# Side-chain substitutions in a minibinder against a DUF177 domain-containing protein

The surface that this binder covers on its target, a DUF177 domain-containing protein from Verrucomicrobiales, combines a leucine-bearing helix, a helix near the C terminus that displays tryptophan and leucine, and a region of loops and strand where aromatic and charged side chains mingle. The binder is a helical miniprotein of 84 residues. All structures and binding effects described here are computed, not measured in a laboratory.

Target sequence: MNPFQFDIRNLPEDGKQISGTQPASFFALPEADSAKALSPLTYDLNIVRDDKDILVTGHLQATFGLECGRCLQRFDYQVDMADYQAEVPIEKETTMDLTDLVREDILLALPNFPRCEDGNVDPRDCPAEGHFDPTDEPVVNEEPGADGGVWNALDQLK

Starting binder sequence: HFEELLRRLEEAKRRRGSRGRRLEMVMIFRYFSRYTYYMYRGNPDYEIDIDELRERLIDLAREFGLEDFIDEIEDFIDALRELQ

At the start, binder helix 2 supplies most of the interface, reaching target L107 and L108, the stretch from V150 to L157, and E67 and R70. Binder helix 1 lies against target W151 and L154, while helix 4 meets target N112 and F113.

Each trial makes one or more substitutions in the binder and is compared with the parent, meaning the best design up to that point.

## E82R

E82R leaves the binder's predicted hold on the target looser than the parent's. Binder E82, in helix 4, has no lasting contact with the target, and the arginine variant cannot be placed reliably. The substitution reverses a charge, but the contacts do not explain the loss. The starting design remains the parent.

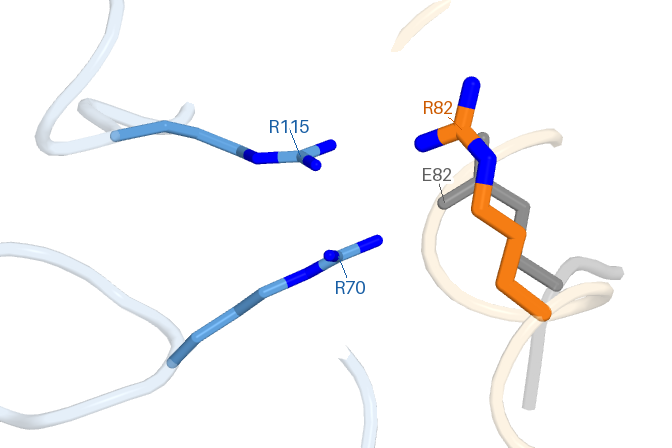
Binder E82R is shown with target R70 and R115, with the old side chain in gray, the new one in orange and target residues in blue. Dashes in these pictures mark polar contacts in a single prediction; the description keeps to bonds found in a majority of the models.

## R15W

Per the model, R15W probably impairs recognition of the target. R15 sits in a binder loop and rests against target K158, bringing two positive charges together. Tryptophan would remove that repulsion, yet no dependable binding arrangement emerges and the substitution is dropped. A bulky ring may suit this loop less well than a flexible, polar side chain.

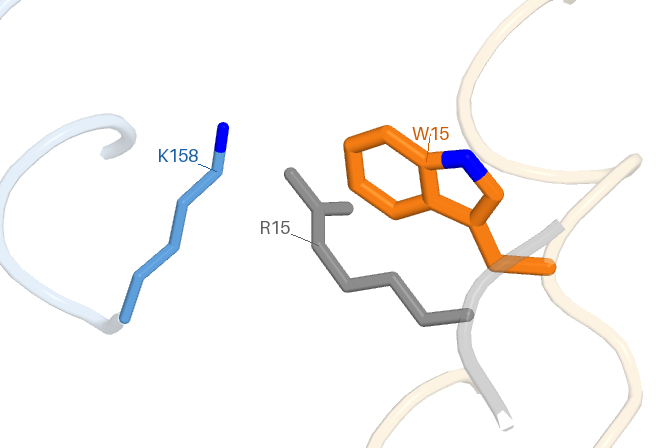
Binder R15W appears with target K158, with the variant superimposed on the parent's pose.

## F32R

If F32R were made, binding would probably be severely compromised. In binder helix 2, F32 lies against target W151, pairing two aromatic rings. The variant has no well-defined placement, plausibly because a charged group is costly to bury in such nonpolar surroundings. Phenylalanine stays.

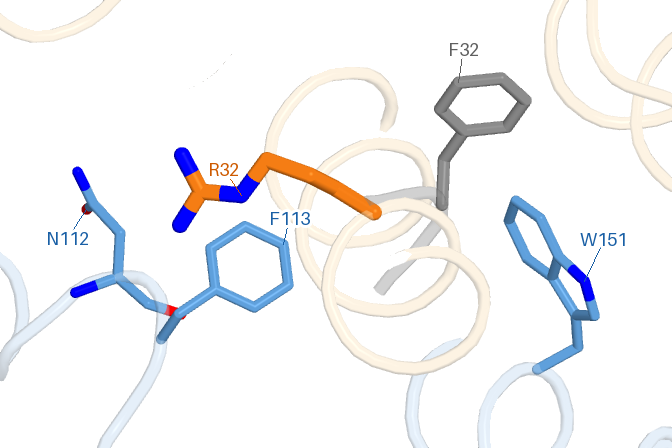
Binder F32R is overlaid on the parent's pose, alongside target N112, F113 and W151.

## R34G

R34G loosens the modelled grip on the target and is not kept. R34, in binder helix 2, forms a salt bridge with target E67. Glycine has no side chain to offer that carboxylate and also tends to destabilize helices. Either effect could contribute, but the variant's position is too uncertain to tell them apart.

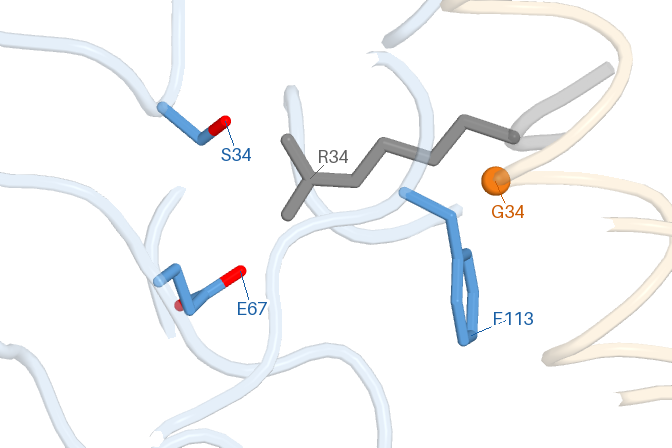
Binder R34G is drawn with target S34, E67 and F113.

## F32R + R34F + F76L

According to the model, F32R + R34F + F76L probably impairs recognition greatly. In the parent, F32 and R34 of helix 2 engage target W151 and E67 respectively, while F76 of helix 4 touches target F113. The set removes two interface rings and the charge behind a salt bridge, and yields no convincing complex. F32R is very damaging alone and may be explanation enough, so little can be said of the other two. All are discarded.

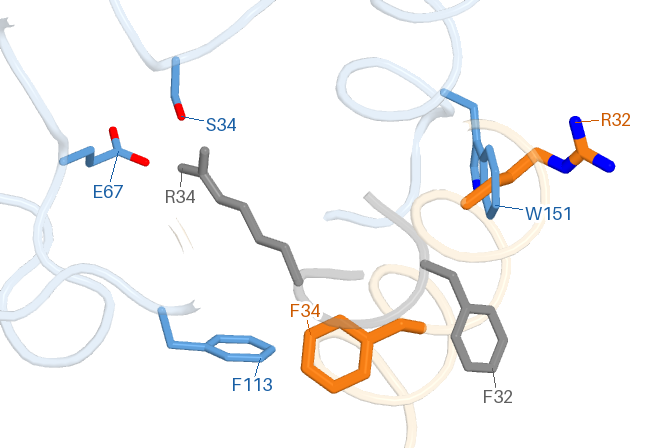
Binder F32R and R34F are superimposed on the parent's pose, with target S34, E67, F113 and W151.

## R8V + G20Y + R34K

Were R8V + G20Y + R34K introduced, binding would probably suffer. Binder R8, in helix 1, lies along target W151 and L154 and pairs with D155, while binder G20, in helix 2, only grazes target E104. Valine gives up the charge, tyrosine adds bulk, and lysine stays positive but offers target E67 a different reach and geometry. With no trustworthy structure, the loss cannot be assigned to any one of them. The parent stands.

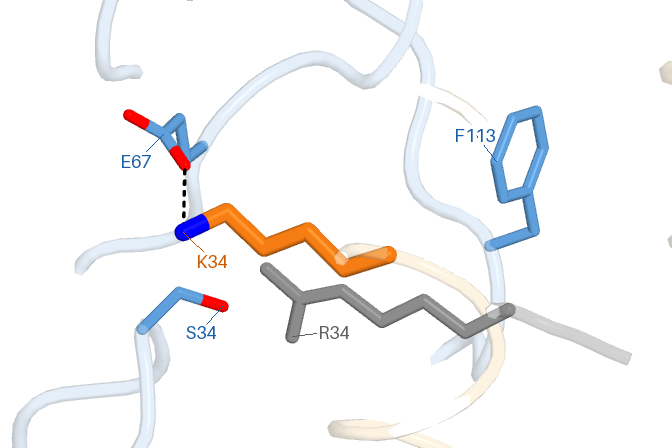
Binder R34K is shown with target S34, E67 and F113.

## G42F + E72D + E82R

G42F + E72D + E82R makes the predicted hold far tighter, and this variant becomes the parent. Where binder G42 has no regular partner, F42 in helix 2 settles against target L72, P138 and V140, a nonpolar patch suited to a ring. In helix 4, the shorter binder D72 keeps the contact with target N112 and adds a hydrogen bond to it. Binder R82 forms a salt bridge with target E129 and a hydrogen bond to the backbone of A128, although it also approaches the positive target R70.

Elsewhere, binder Y37 moves from target F113 to L72 and the backbone of R70, and binder D75 pairs with target R115. E82R is unfavorable alone, so the credit belongs to the combination, with each member's share unknown.

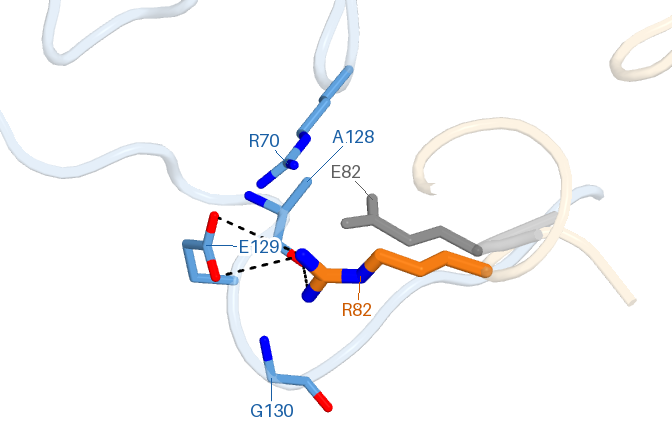
Binder E82R appears with target R70, A128, E129 and G130, with the previous binder superimposed on the new pose.

## R8L

Per the model, R8L probably leaves recognition intact. Leucine in binder helix 1 still touches target W151, but loses arginine's contact with L154 and its salt bridge with D155. Meanwhile, binder Y35 shifts from target A146 to V150 and W151. Either the salt bridge contributes little or the new packing offsets its loss. With no clear gain, the parent keeps R8.

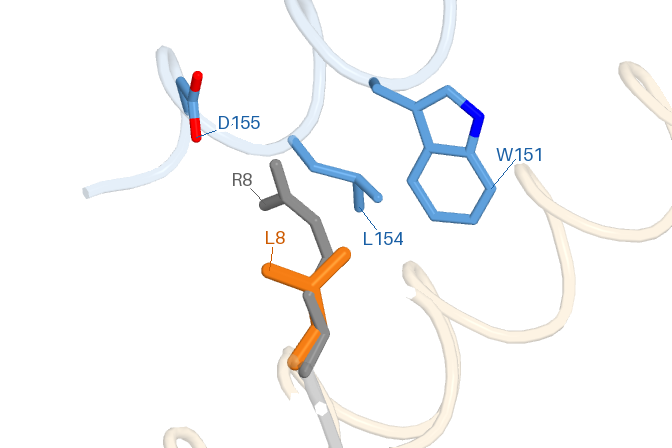
Binder R8L is drawn with target W151, L154 and D155.

## I28M

If I28M were made, binding would probably be compromised. I28, in binder helix 2, contacts target L154, and the longer methionine reaches L157 as well. However, binder Y31 loses its hydrogen bond to target D33 and its packing against D33 and L154. The extra length may displace this useful neighbor, at a cost that new contacts elsewhere do not repay. Methionine is not adopted.

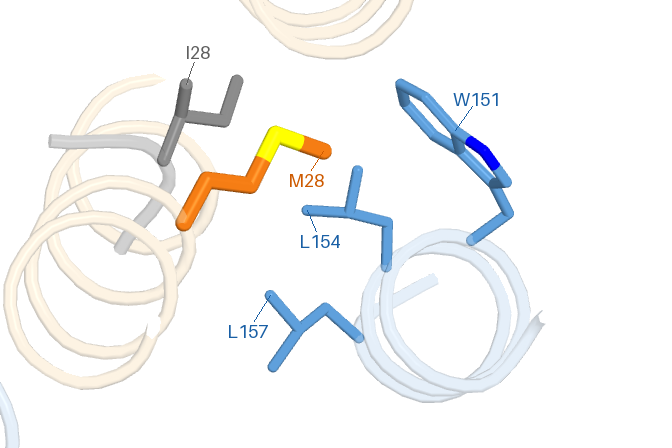
Binder I28M is shown with target W151, L154 and L157.

## L83W

L83W leaves the computed hold weaker than the parent's. Near the end of binder helix 4, L83 rests on target F132, and tryptophan extends that contact to D133 and P134. The contacts give no clear reason for the decline, a reminder that touching more of the target need not help. Leucine stays.

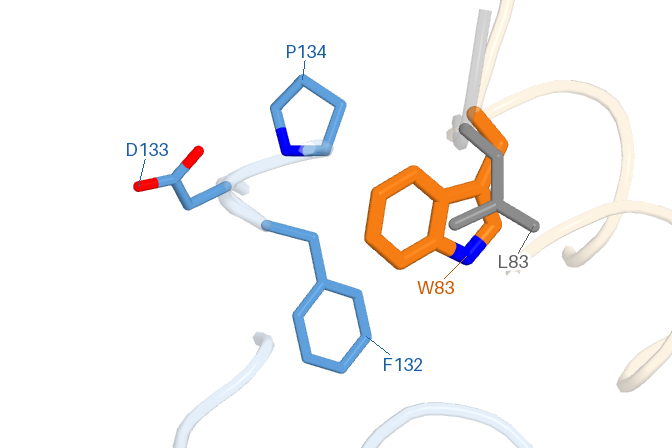
Binder L83W appears with target F132, D133 and P134.

## R8E + R19M + M27I

The model indicates that R8E + R19M + M27I probably harms recognition severely. In the parent, R8 of helix 1 and R19 of helix 2 form salt bridges with target D155 and D105 respectively, and binder M27 touches target L157. The variant sits differently: its E8 meets target E31 and A32, its M19 brushes target A28, and its I27 lies on target P30 and D33. Losing two charge pairs may unseat the binder, although no substitution is isolated here. The set is rejected.

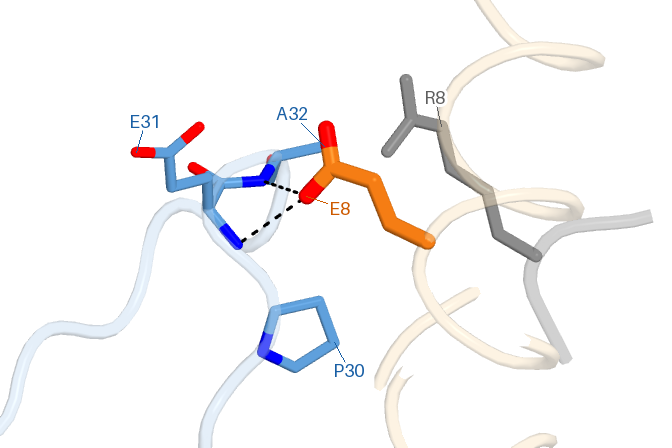
Binder R8E is drawn with target P30, E31 and A32, with the parent superimposed on the new pose.

## F76M

With F76M, binding would probably be weakened. Both side chains reach target F113 from binder helix 4, but methionine replaces a flat, rigid ring with a flexible chain, which may fit an aromatic partner less well. Binder F42 also loses target V140, while binder Y38 gains contact with target E67. The parent retains F76.

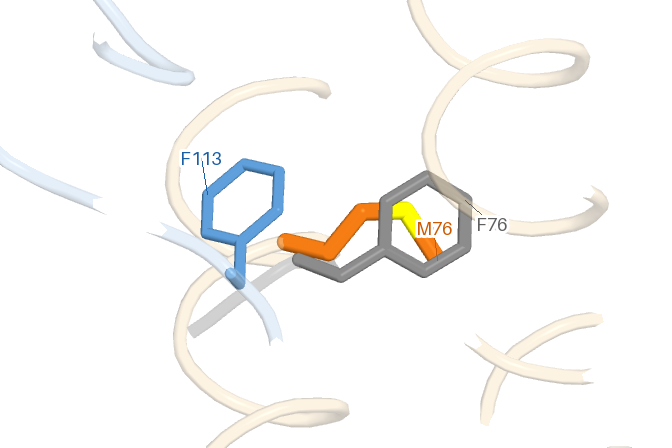
Binder F76M is shown with target F113.

## S33F

S33F tightens the predicted hold and is carried forward. Serine in binder helix 2 scarcely reaches target F113, whereas phenylalanine rests against it, probably filling spare room with aromatic surface. Binder Y37 also returns to target F113, giving up its hydrogen bond to the R70 backbone, and binder R30 gains one to the backbone of target L108. The improvement comes even though binder F32 loses contact with target W151.

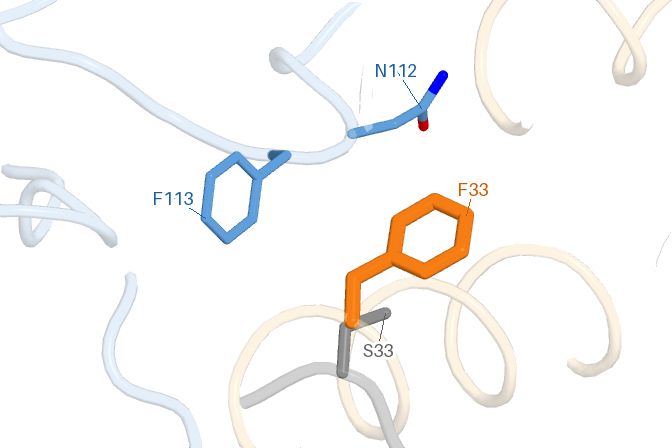
Binder S33F appears with target N112 and F113.

## R8P + I28P + F76R

Per the model, R8P + I28P + F76R probably damages recognition badly. The parent uses R8 against target W151 and D155, I28 against target L154, and F76 against target F113. No reliable arrangement is found for the variant. Proline lacks the backbone hydrogen that a helix needs, so binder helices 1 and 2 may distort, while arginine brings charge to an aromatic contact. These effects cannot be separated, and the parent is unchanged.

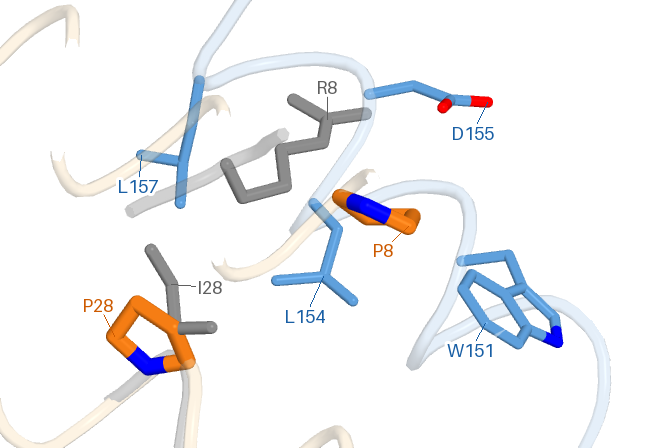
Binder R8P and I28P are drawn with target W151, L154, D155 and L157.

## F69M

If F69M were made, binding would probably be improved. From binder helix 4, both residues touch target N112, and flexible methionine may adapt better to this small polar neighbor. The benefit could also be indirect: binder F32 regains target W151, binder R34 meets target S34, and binder Y35 meets target A146, although binder Y37 and M39 lose contacts. M69 joins the parent.

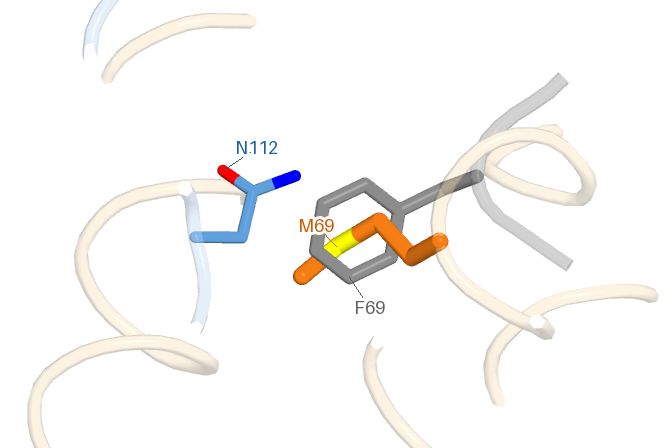
Binder F69M is shown with target N112.

## I28A

I28A gives a firmer modelled hold than the parent's and is kept. Isoleucine in binder helix 2 presses against target W151 and L154, which alanine only skims. Fewer direct contacts do not explain a gain, but alanine favors helices and may give the target helix room to settle. That reading also fits the poorer result with the longer methionine.

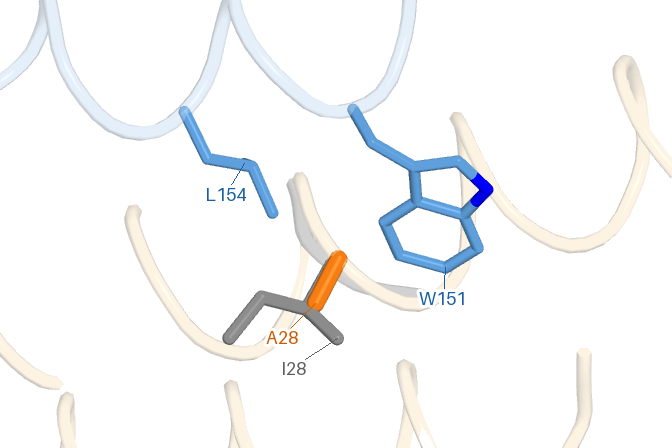
Binder I28A appears with target W151 and L154.

## Y35I

By the model's account, Y35I probably leaves recognition much as it is. Y35, in binder helix 2, touches target A146 in a loop, while isoleucine finds no consistent partner. This small contact appears dispensable, but removing it brings no advantage, so tyrosine stays.

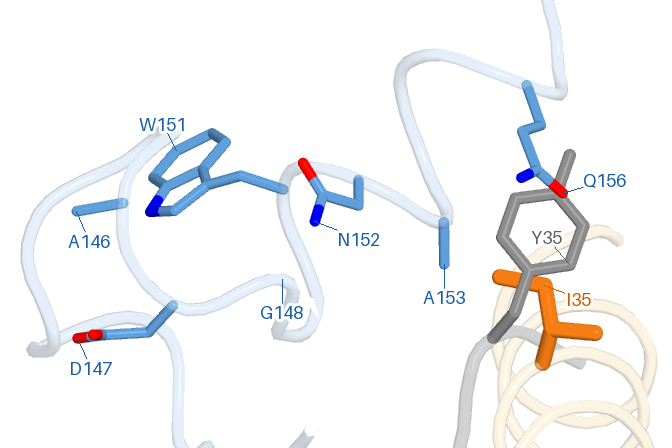
Binder Y35I is drawn with target A146 and nearby residues, including G148, W151 and N152.

## Y38R

Were Y38R made, binding would probably be about the same. Y38, in binder helix 2, hydrogen bonds to target E67 and lies against both E67 and L72. Arginine forms a salt bridge with target E67 instead, but both it and binder R41 lose touch with target L72. Charge pairing may roughly balance the lost packing. The parent keeps Y38.

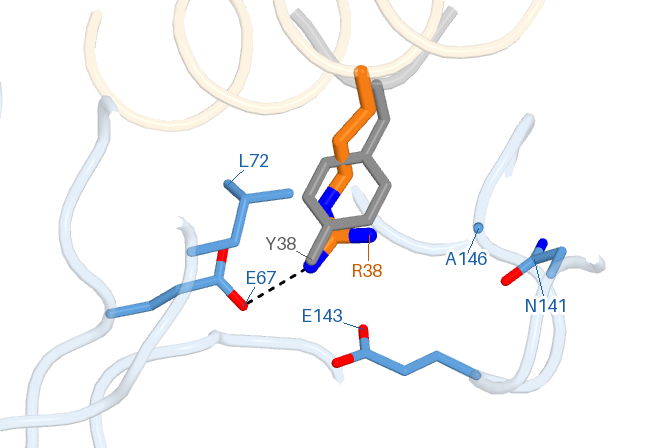
Binder Y38R is shown with target E67, L72, N141, E143 and A146.

## The design with I28A + S33F + G42F + F69M + E72D + E82R

The best design of the series carries these six substitutions and is predicted to bind far better than the starting design, with a confidently modelled interface.

Final binder sequence: HFEELLRRLEEAKRRRGSRGRRLEMVMAFRYFFRYTYYMYRFNPDYEIDIDELRERLIDLAREFGLEDMIDDIEDFIDALRRLQ

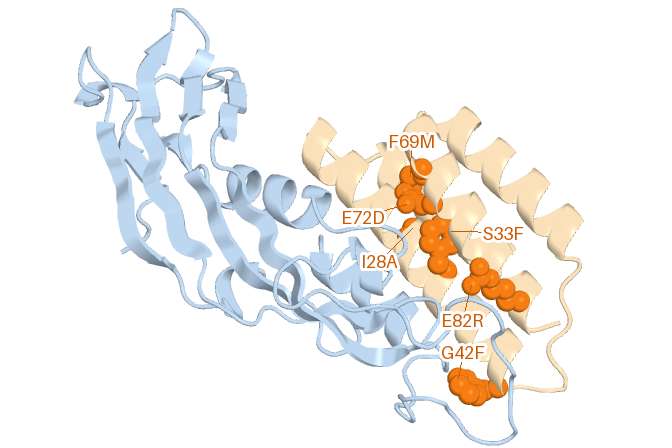
The whole final complex shows the target in pale blue and the binder in pale orange, with side chains that differ from the start as orange spheres.

## What this target wants from a binder

The predictions favor an interface carried by binder helix 2 and flanked by helices 1 and 4. Aromatic side chains suit the target's own rings: phenylalanine at binder positions 33 and 76 against target F113, and at 32 against target W151. Binder L23, V26, M27 and Y31 cover nonpolar surface on the target helices, though none is varied alone. Alanine is preferred at binder position 28, and methionine at 69.

Among polar contacts, the predictions favor keeping binder R34 opposite target E67. The final model also pairs binder R19, D75 and D78 with target D105, R115 and R70 respectively, while binder R30 hydrogen bonds to the target backbone. Binder F42, D72 and R82 are favored as a set. The first covers target L72 and P138 and the second hydrogen bonds to target N112, but the third's salt bridge with target E129 is absent from the final model.

There is some latitude in the binder for leucine at 8, isoleucine at 35 and arginine at 38. The predictions disfavor arginine at 32, glycine at 34, methionine at 28 or 76, tryptophan at 15 or 83, and E82R by itself. They also argue against combinations that put prolines in the interface helices or remove several salt bridges at once.